The target was 50S ribosomal protein L4 from Staphylococcus aureus, a component of the large ribosomal subunit. The binding site was a patch of hydrophobic side chains from helices and strands, bordered by polar and charged residues.

Target sequence, possibly a single domain of the protein: KMRRLALRSALSFKVQENGLTVVDAFNFEAPKTKELKNVLSTLEQPKKVLVVTENEDVNVELSARNIPGVQVTTAKGLNVLDITNADSLVITEAAANKVEEVLG

Starting binder, a nanobody (VHH): QVQLVETGGGLVQAGGSLRLSCATSGFNLNAYVGGWYRQAPGKERELVASIRLSGRTNYADSVKGRFTISRDNAKNTISLEMNSLKPDDTAVYYCNIWPFFNRRDSNWGQGTQVTVSS

Computed backbone of the complex, before any changes:
Amino acid sequence: KMRRLALRSALSFKVQENGLTVVDAFNFEAPKTKELKNVLSTLEQPKKVLVVTENEDVNVELSARNIPGVQVTTAKGLNVLDITNADSLVITEAAANKVEEVLG
Amino acid sequence: QVQLVETGGGLVQAGGSLRLSCATSGFNLNAYVGGWYRQAPGKERELVASIRLSGRTNYADSVKGRFTISRDNAKNTISLEMNSLKPDDTAVYYCNIWPFFNRRDSNWGQGTQVTVSS
Repeated sequence: KMRRLALRSALSFKVQENGLTVVDAFNFEAPKTKELKNVLSTLEQPKKVLVVTENEDVNVELSARNIPGVQVTTAKGLNVLDITNADSLVITEAAANKVEEVLG
Repeated sequence: QVQLVETGGGLVQAGGSLRLSCATSGFNLNAYVGGWYRQAPGKERELVASIRLSGRTNYADSVKGRFTISRDNAKNTISLEMNSLKPDDTAVYYCNIWPFFNRRDSNWGQGTQVTVSS
């Protein structure tokens, strides 16, 4: 549909800008802001990062709370506005698989 | 436009080895899924090997243990190492990739001929 087409286009722009990175998983058992920063620092990352997880992940969300410019959403919550506003997307493999089921 | 350049095909004797390479330019393979397919004359194109975003691999039963698929995102390549080649492996081999969010944006290479003589 048209909404899915817009989502694909926004993601395609991110890929063309080298602004979409797939990671295996975070696997946080507790909030770990330092570890999240370390993961994000290995990317060619500008200021605003959108992190996408398969389902709500309280530990990732809490880890991101104190990092300026980092926003967390889920595969189902992924939308054109958030994609367009971010400089980079970091998506887990599990979230990417869920997006593939819908968009792919 | 996405361009795929396949290299490494050729003529080889049974038992020999070849390394196929599929290179892309102008974008990051990190967000792509893909693999290698082959088509012998008069037959349907078949999956040979695929590699997921995570690096997880899948192989056709006929090539397990002999072929190895790998990806190098820094070099923007997907490679197929083919060992212990058999005459039945003779085919045109195609690289195929697509972004995980859009299978319809499928990109095929032109194909490279692999011929295995007895």

Residues are numbered sequentially along each chain, not by an antibody scheme. All structures and binding effects were computed rather than measured.

In the starting model, the binder's CDR3 loop placed Phe100 against target Leu20, Ile91, Ala96 and Val99, and Phe101 against target Leu11, Ser12, Val15 and Leu103. CDR1 and CDR2 added packing and hydrogen bonds nearby. Each trial modified the best design so far, called the current lead, and was compared with it.

## Trial 1: F100Q and R104K

Consider first F100Q with R104K. The pair was predicted to hurt binding severely. Binder Phe100 had rested among nonpolar side chains, while Arg104 lay near the like charge of target Arg8. The variant could not be placed reliably, so its contacts were unknown. Lysine preserved the positive charge, whereas polar glutamine seemed poorly suited to the hydrophobic patch, though neither replacement was tried alone.

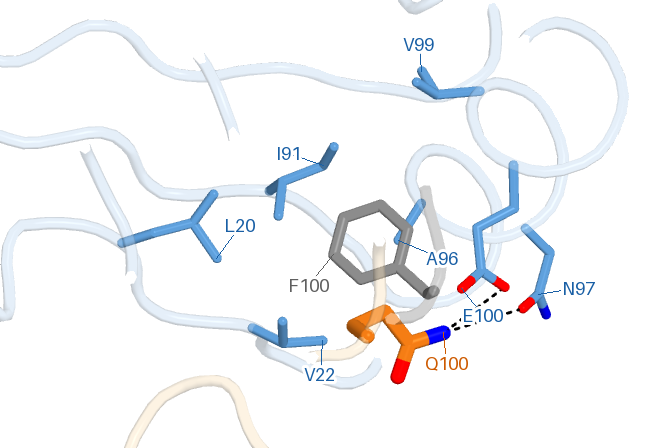
F100Q beside target Leu20, Ile91, Ala96 and Val99, with the old side chain gray, the new one orange and target residues blue. In every panel, a dashed line is a polar contact in that particular model; the description keeps to bonds found in a majority of the models.

## Trial 2: N28S, N30E and F100N

Modeling suggested that, upon N28S, N30E and F100N, the binder lost much of its affinity. Binder Asn28 had made a backbone hydrogen bond with target Asn18, and binder Asn30 had bonded to the backbone of target Val22. No dependable binding mode emerged. Altering these CDR1 residues while making position 100 small and polar may have removed several supports at once.

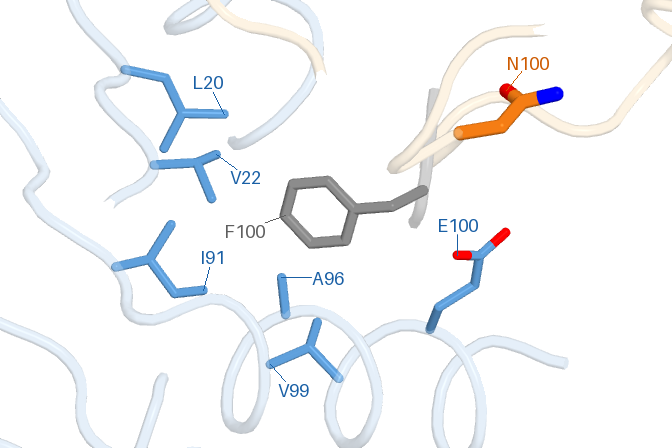
F100N with target Leu20, Val22, Ile91 and Val99.

## Trial 3: N30L and Y32T

The binder bearing N30L and Y32T fell far short of the current lead in predicted binding. Its position on the target was uncertain. Leucine could not reproduce the side-chain hydrogen bond of binder Asn30, and threonine was perhaps too short to cover target Val15 as Tyr32 had. Either loss could have contributed.

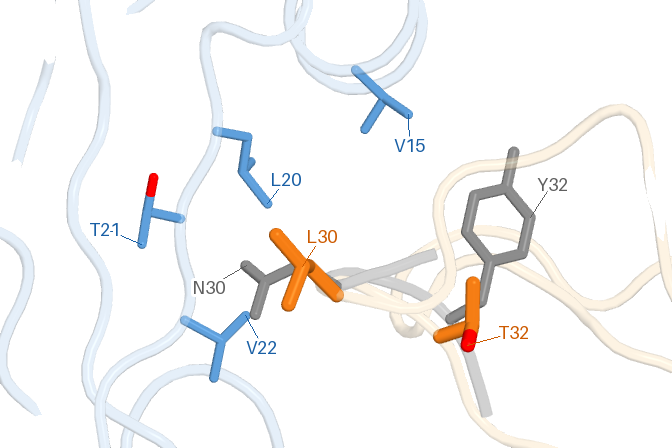
N30L and Y32T near target Val15, Thr21 and Val22.

## Trial 4: L53G and F101Y

With L53G and F101Y, the modeled binder appeared to bind about as tightly as before, and the current lead was kept. Binder Leu53 had touched target Val22, whereas glycine made no lasting contact. Binder Tyr101 retained the partners of phenylalanine and also reached target Arg8. Both replacements may have been harmless, or a gain may have offset a loss.

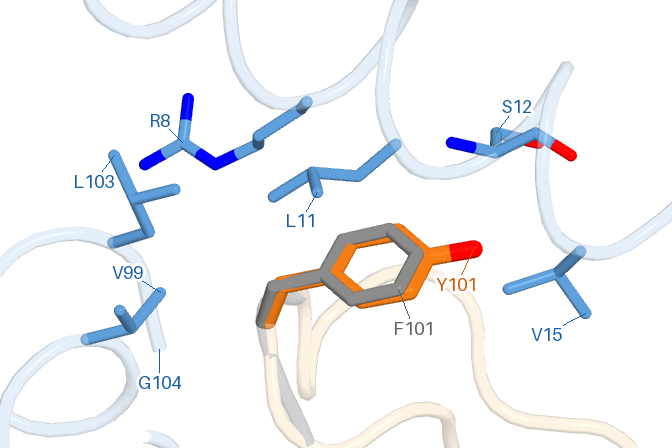
F101Y among target Arg8, Leu11, Ser12, Val15 and Leu103.

## Trial 5: N30R and F100L

When N30R and F100L were introduced into the current lead, predicted binding weakened. Binder position 30 traded its hold on target Val22 for a salt bridge with target Glu44, and binder Leu100 only grazed the surface. The nanobody shifted, bringing its Phe101 onto target Leu20, Ala96 and Val99 while losing contact at target Arg8, Ser12 and Gly104. This rearrangement suggested that leucine, although hydrophobic, could not fill the space left by the ring.

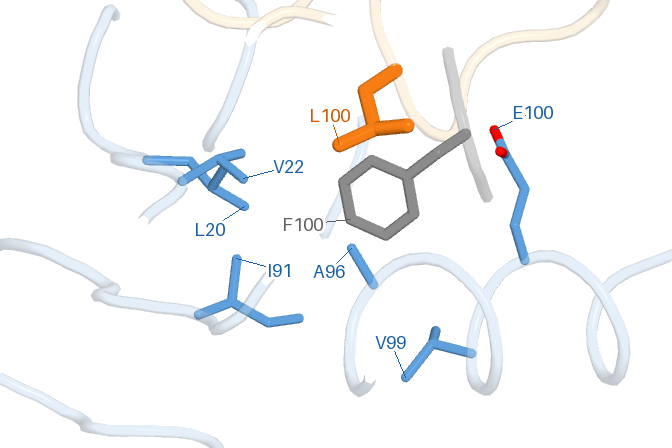
F100L with target Leu20, Val22, Ala96 and Val99.

## Trial 6: A31L and F101Y

Next came A31L with F101Y. Together they were predicted to hurt binding. Binder Ala31 had scarcely reached the target, whereas leucine rested against target Val15. Binder Tyr101 lacked the former contact with target Leu103, and binder Trp98 gained a hydrogen bond to target Glu100. These mixed changes did not clearly explain the decline.

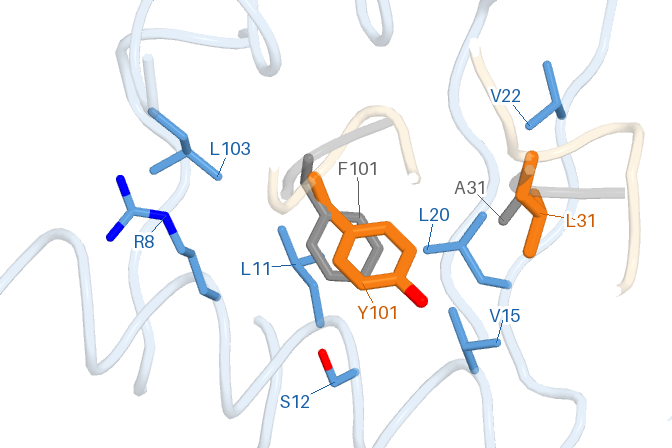
A31L and F101Y near target Leu11, Val15 and Leu20.

## Trial 7: F101Y

Modeling suggested that, upon F101Y alone, the binder retained its affinity, and the starting design remained the current lead. The ring still met target Leu11, Ser12 and Val15, exchanging Leu103 for Arg8, while binder Arg52 gained a hydrogen bond to target Asn97. The added hydroxyl thus seemed tolerated. By inference, the problem in trial 6 was A31L, alone or in combination with tyrosine.

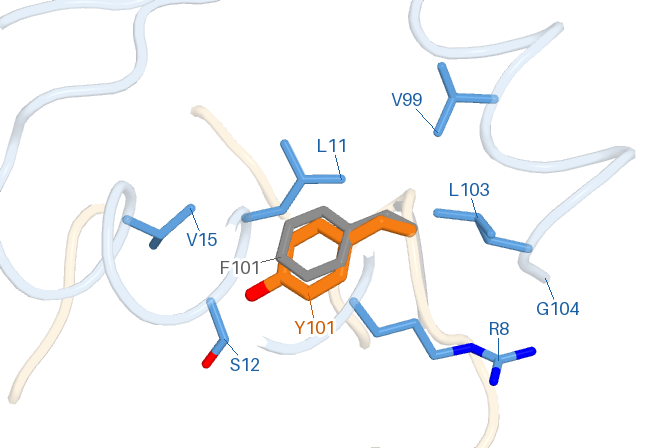
F101Y beside target Arg8, Leu11, Val15 and Leu103.

## Trial 8: N30D, F100W and F101N

The binder bearing N30D, F100W and F101N was predicted to underperform the current lead by a wide margin. The model settled on no convincing arrangement, leaving only chemical inference. Aspartate lacked the amide donor that binder Asn30 offered to target Val22, tryptophan may have been too bulky for the space of Phe100, and asparagine removed the nonpolar surface of Phe101.

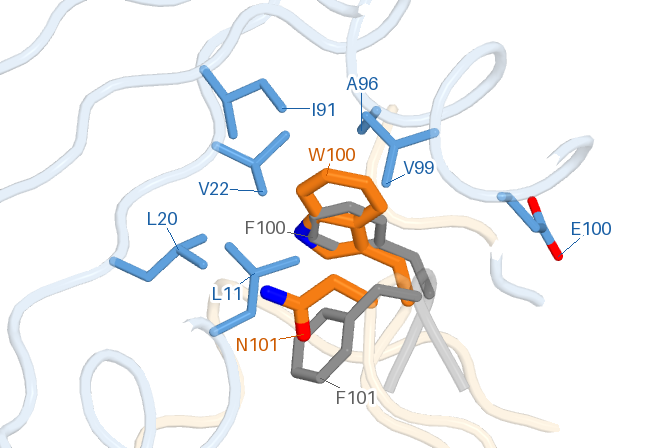
F100W and F101N laid onto the earlier design's pose, with target Leu11, Leu20, Ile91 and Val99.

## Trial 9: A31V and F101R

With A31V and F101R, the modeled binder appeared to bind far less tightly. New contacts could not be assigned with confidence. Valine added bulk where binder Ala31 had lightly touched the target, and arginine put a charge where Phe101 had met target Leu11, Val15 and Leu103. Burying that charge would probably have been costly, but the two effects were not separated.

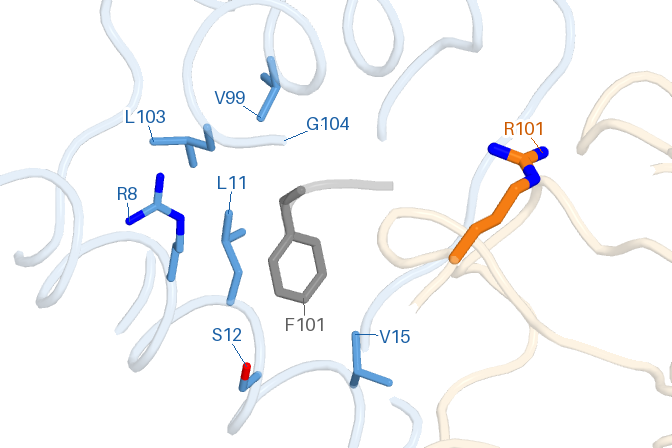
F101R laid onto the earlier design's pose, near target Arg8, Leu11, Val15 and Leu103.

## Trial 10: L53F and S54N

When L53F and S54N were introduced, predicted binding improved, and the variant became the current lead. Binder Leu53 had leaned on target Val22, whereas phenylalanine lay along the target helix carrying Glu93, Ala96 and Asn97. Binder Asn54 packed against target Glu93 in place of serine's hydrogen bond. Elsewhere, binder Arg52 bonded to target Asn97 and binder Phe100 reached target Glu100, although binder Arg103 left target Gly104. Broader coverage of the helix plausibly explained the pair's benefit.

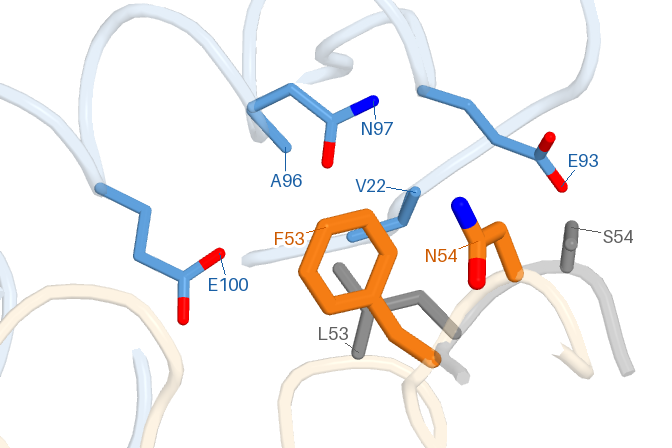
L53F and S54N with target Val22, Glu93, Ala96 and Asn97.

## Trial 11: N28L

Now consider N28L. It made essentially no difference to predicted binding and was not kept. The backbone hydrogen bond with target Asn18 disappeared, and leucine found no stable partner. Binder Phe53 also exchanged target Asn97 for Val22. The lost bond apparently contributed little in this setting.

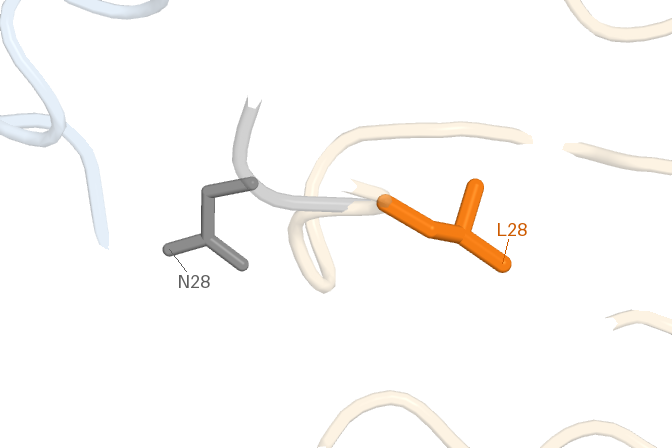
N28L with the old binder laid onto the new pose and no target residue near enough to draw.

## Trial 12: N102D

Modeling suggested that, upon N102D, the binder kept about the same affinity, so the current lead stood. Aspartate touched target Arg8 just as asparagine had, with no salt bridge evident despite the opposite charges. Binder Phe53 again swapped target Asn97 for Val22, and binder Phe100 lost contact with target Glu100. A complementary charge alone brought no apparent reward.

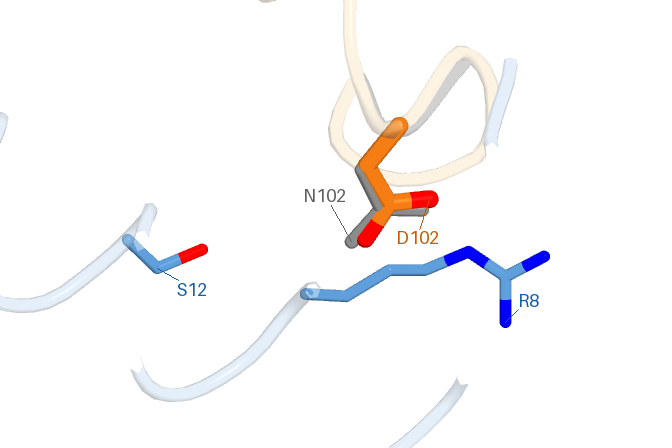
N102D beside target Arg8 and Ser12.

## Trial 13: R52H and F53D

The binder bearing R52H and F53D greatly underperformed the current lead in the predictions. No trustworthy complex was obtained. Binder Arg52 had formed a salt bridge with target Glu100 and a hydrogen bond with target Asn97, which the shorter, mostly neutral histidine was unlikely to preserve. Aspartate replaced the ring of binder Phe53 with a negative charge that target Glu93 and Glu100 may have repelled.

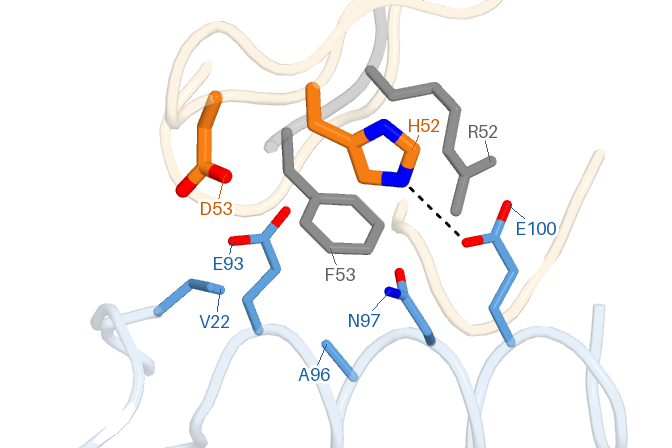
R52H and F53D near target Glu93, Ala96, Asn97 and Glu100.

## Trial 14: N30Q, N54G and F100Y

With N30Q, N54G and F100Y, the binder was expected to bind much less tightly. Binder Gln30 lost the hydrogen bond to target Val22, and Gly54 only brushed target Glu93. Binder Tyr100 kept target Val22 and Ala96 but lost Leu20, Ile91, Val99 and Glu100. The nanobody also moved, rearranging the contacts of its Phe53 and Phe101. A hydroxyl may have been harder to accommodate at position 100 than at 101, though the accompanying replacements left this unproven.

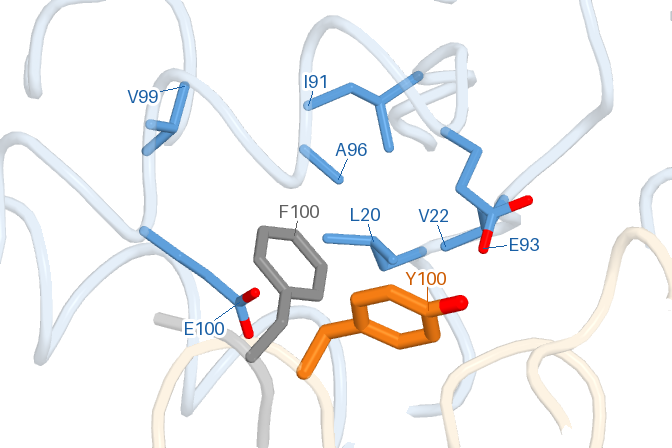
F100Y with target Leu20, Val22, Ile91, Ala96 and Val99.

## Trial 15: V33N

When V33N was introduced into the current lead, computed binding improved, and the replacement was carried forward. Binder Val33 had hardly touched target Glu100, whereas asparagine formed a hydrogen bond with it. Meanwhile, binder Asn54 took over from Arg52 in bonding to target Asn97. The gain probably came from offering the carboxylate a hydrogen-bond donor in place of a similarly sized nonpolar group.

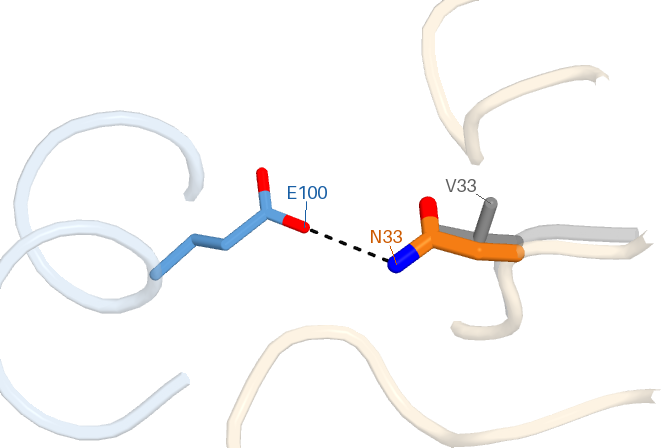
V33N beside target Glu100.

## Trial 16: N30W and D105N

The next pair was N30W and D105N. It was predicted to hurt binding. Despite its size, binder Trp30 merely skimmed target Val22, giving up both the packing and the hydrogen bond of asparagine. Binder position 105 stayed in marginal contact with target Ser12. The structural difference therefore pointed to position 30, although an effect of removing the aspartate charge could not be excluded.

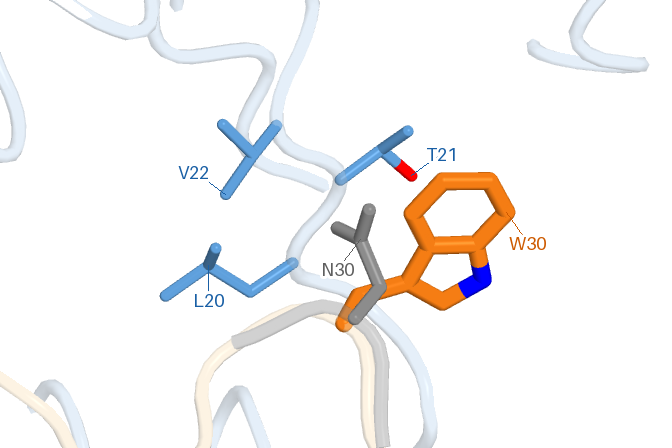
N30W near target Leu20, Thr21 and Val22.

## Trial 17: N28L and F101Q

Modeling suggested that, upon N28L and F101Q, the binder suffered a large loss of affinity. Binder Leu28 kept the backbone bond to target Asn18 and packed against it. Binder Gln101 still touched target Leu11 and hydrogen-bonded to Ser12, but lost Val15 and Leu103. Packing also lapsed between binder Phe100 and target Ile91, and between binder Asn54 and target Glu93. Since N28L had been neutral in an earlier lead, F101Q was the likelier cause: a new hydrogen bond apparently could not repay the lost aromatic packing.

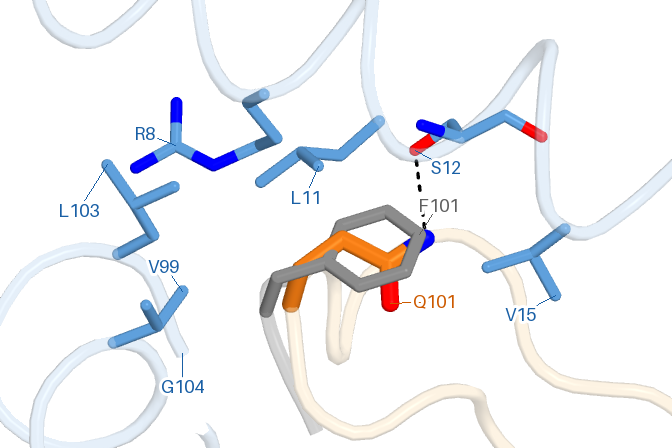
F101Q among target Leu11, Ser12, Val15 and Leu103.

## Trial 18: N28L, A31P and N102D

The binder bearing N28L, A31P and N102D outperformed the current lead in predicted binding and replaced it. Binder Leu28 added packing on target Asn18 while preserving the backbone bond, and binder Gly26 gained its own backbone bond to that residue. Binder Pro31 settled against target Leu20, which alanine had only grazed, and binder Asp102 stayed against target Arg8. N28L and N102D had each been neutral in an earlier lead, so proline may have helped by shaping CDR1. It was never tested alone, however, and the credit belonged to the combination.

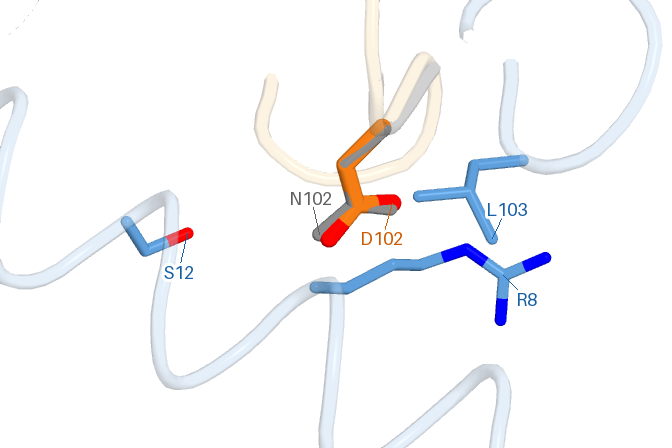
N102D with target Arg8, Ser12 and Leu103.

## The final design and what the target favored

The best design came from trial 18 and carried N28L, A31P, V33N, L53F, S54N and N102D. It was predicted to bind far better than the starting nanobody, with a confidently modeled interface.

Final sequence: QVQLVETGGGLVQAGGSLRLSCATSGFLLNPYNGGWYRQAPGKERELVASIRFNGRTNYADSVKGRFTISRDNAKNTISLEMNSLKPDDTAVYYCNIWPFFDRRDSNWGQGTQVTVSS

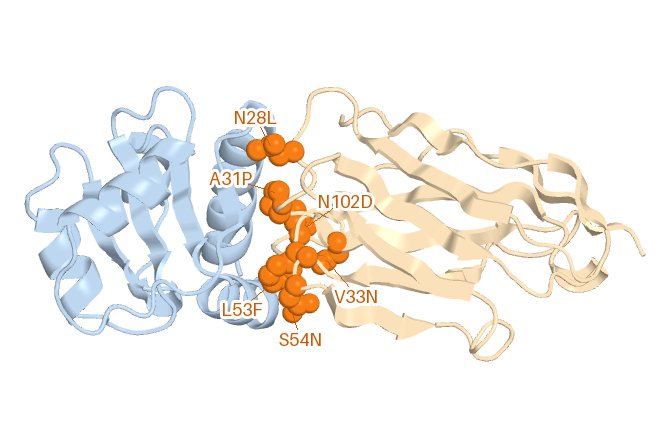
The final complex, with the target pale blue, the binder pale orange and side chains that differ from the start as orange spheres.

The predictions favored an aromatic core in CDR3. Binder Phe100 covered target Leu20, Val22, Ile91, Ala96 and Val99, while position 101 accepted phenylalanine or tyrosine against target Leu11, Ser12 and Val15. In CDR1, they favored Asn30 for bonding to the backbone of target Val22 and Asn33 for bonding to target Glu100. Binder Leu28 and Pro31, adopted together with Asp102, added packing on target Asn18 and Leu20. In CDR2, the preferred set was a positive Arg52 opposite target Glu100, with aromatic Phe53 and polar Asn54 along the same target helix.

The predictions argued against glutamine, asparagine or arginine at binder position 101, leucine at 31, and trading the Arg52 and Phe53 pair for histidine and aspartate. Every variant that replaced binder Asn30 or Phe100 also fared worse, though always alongside other replacements. Overall, the models favored keeping the aromatic core intact and improving the packing and hydrogen bonds around its rim.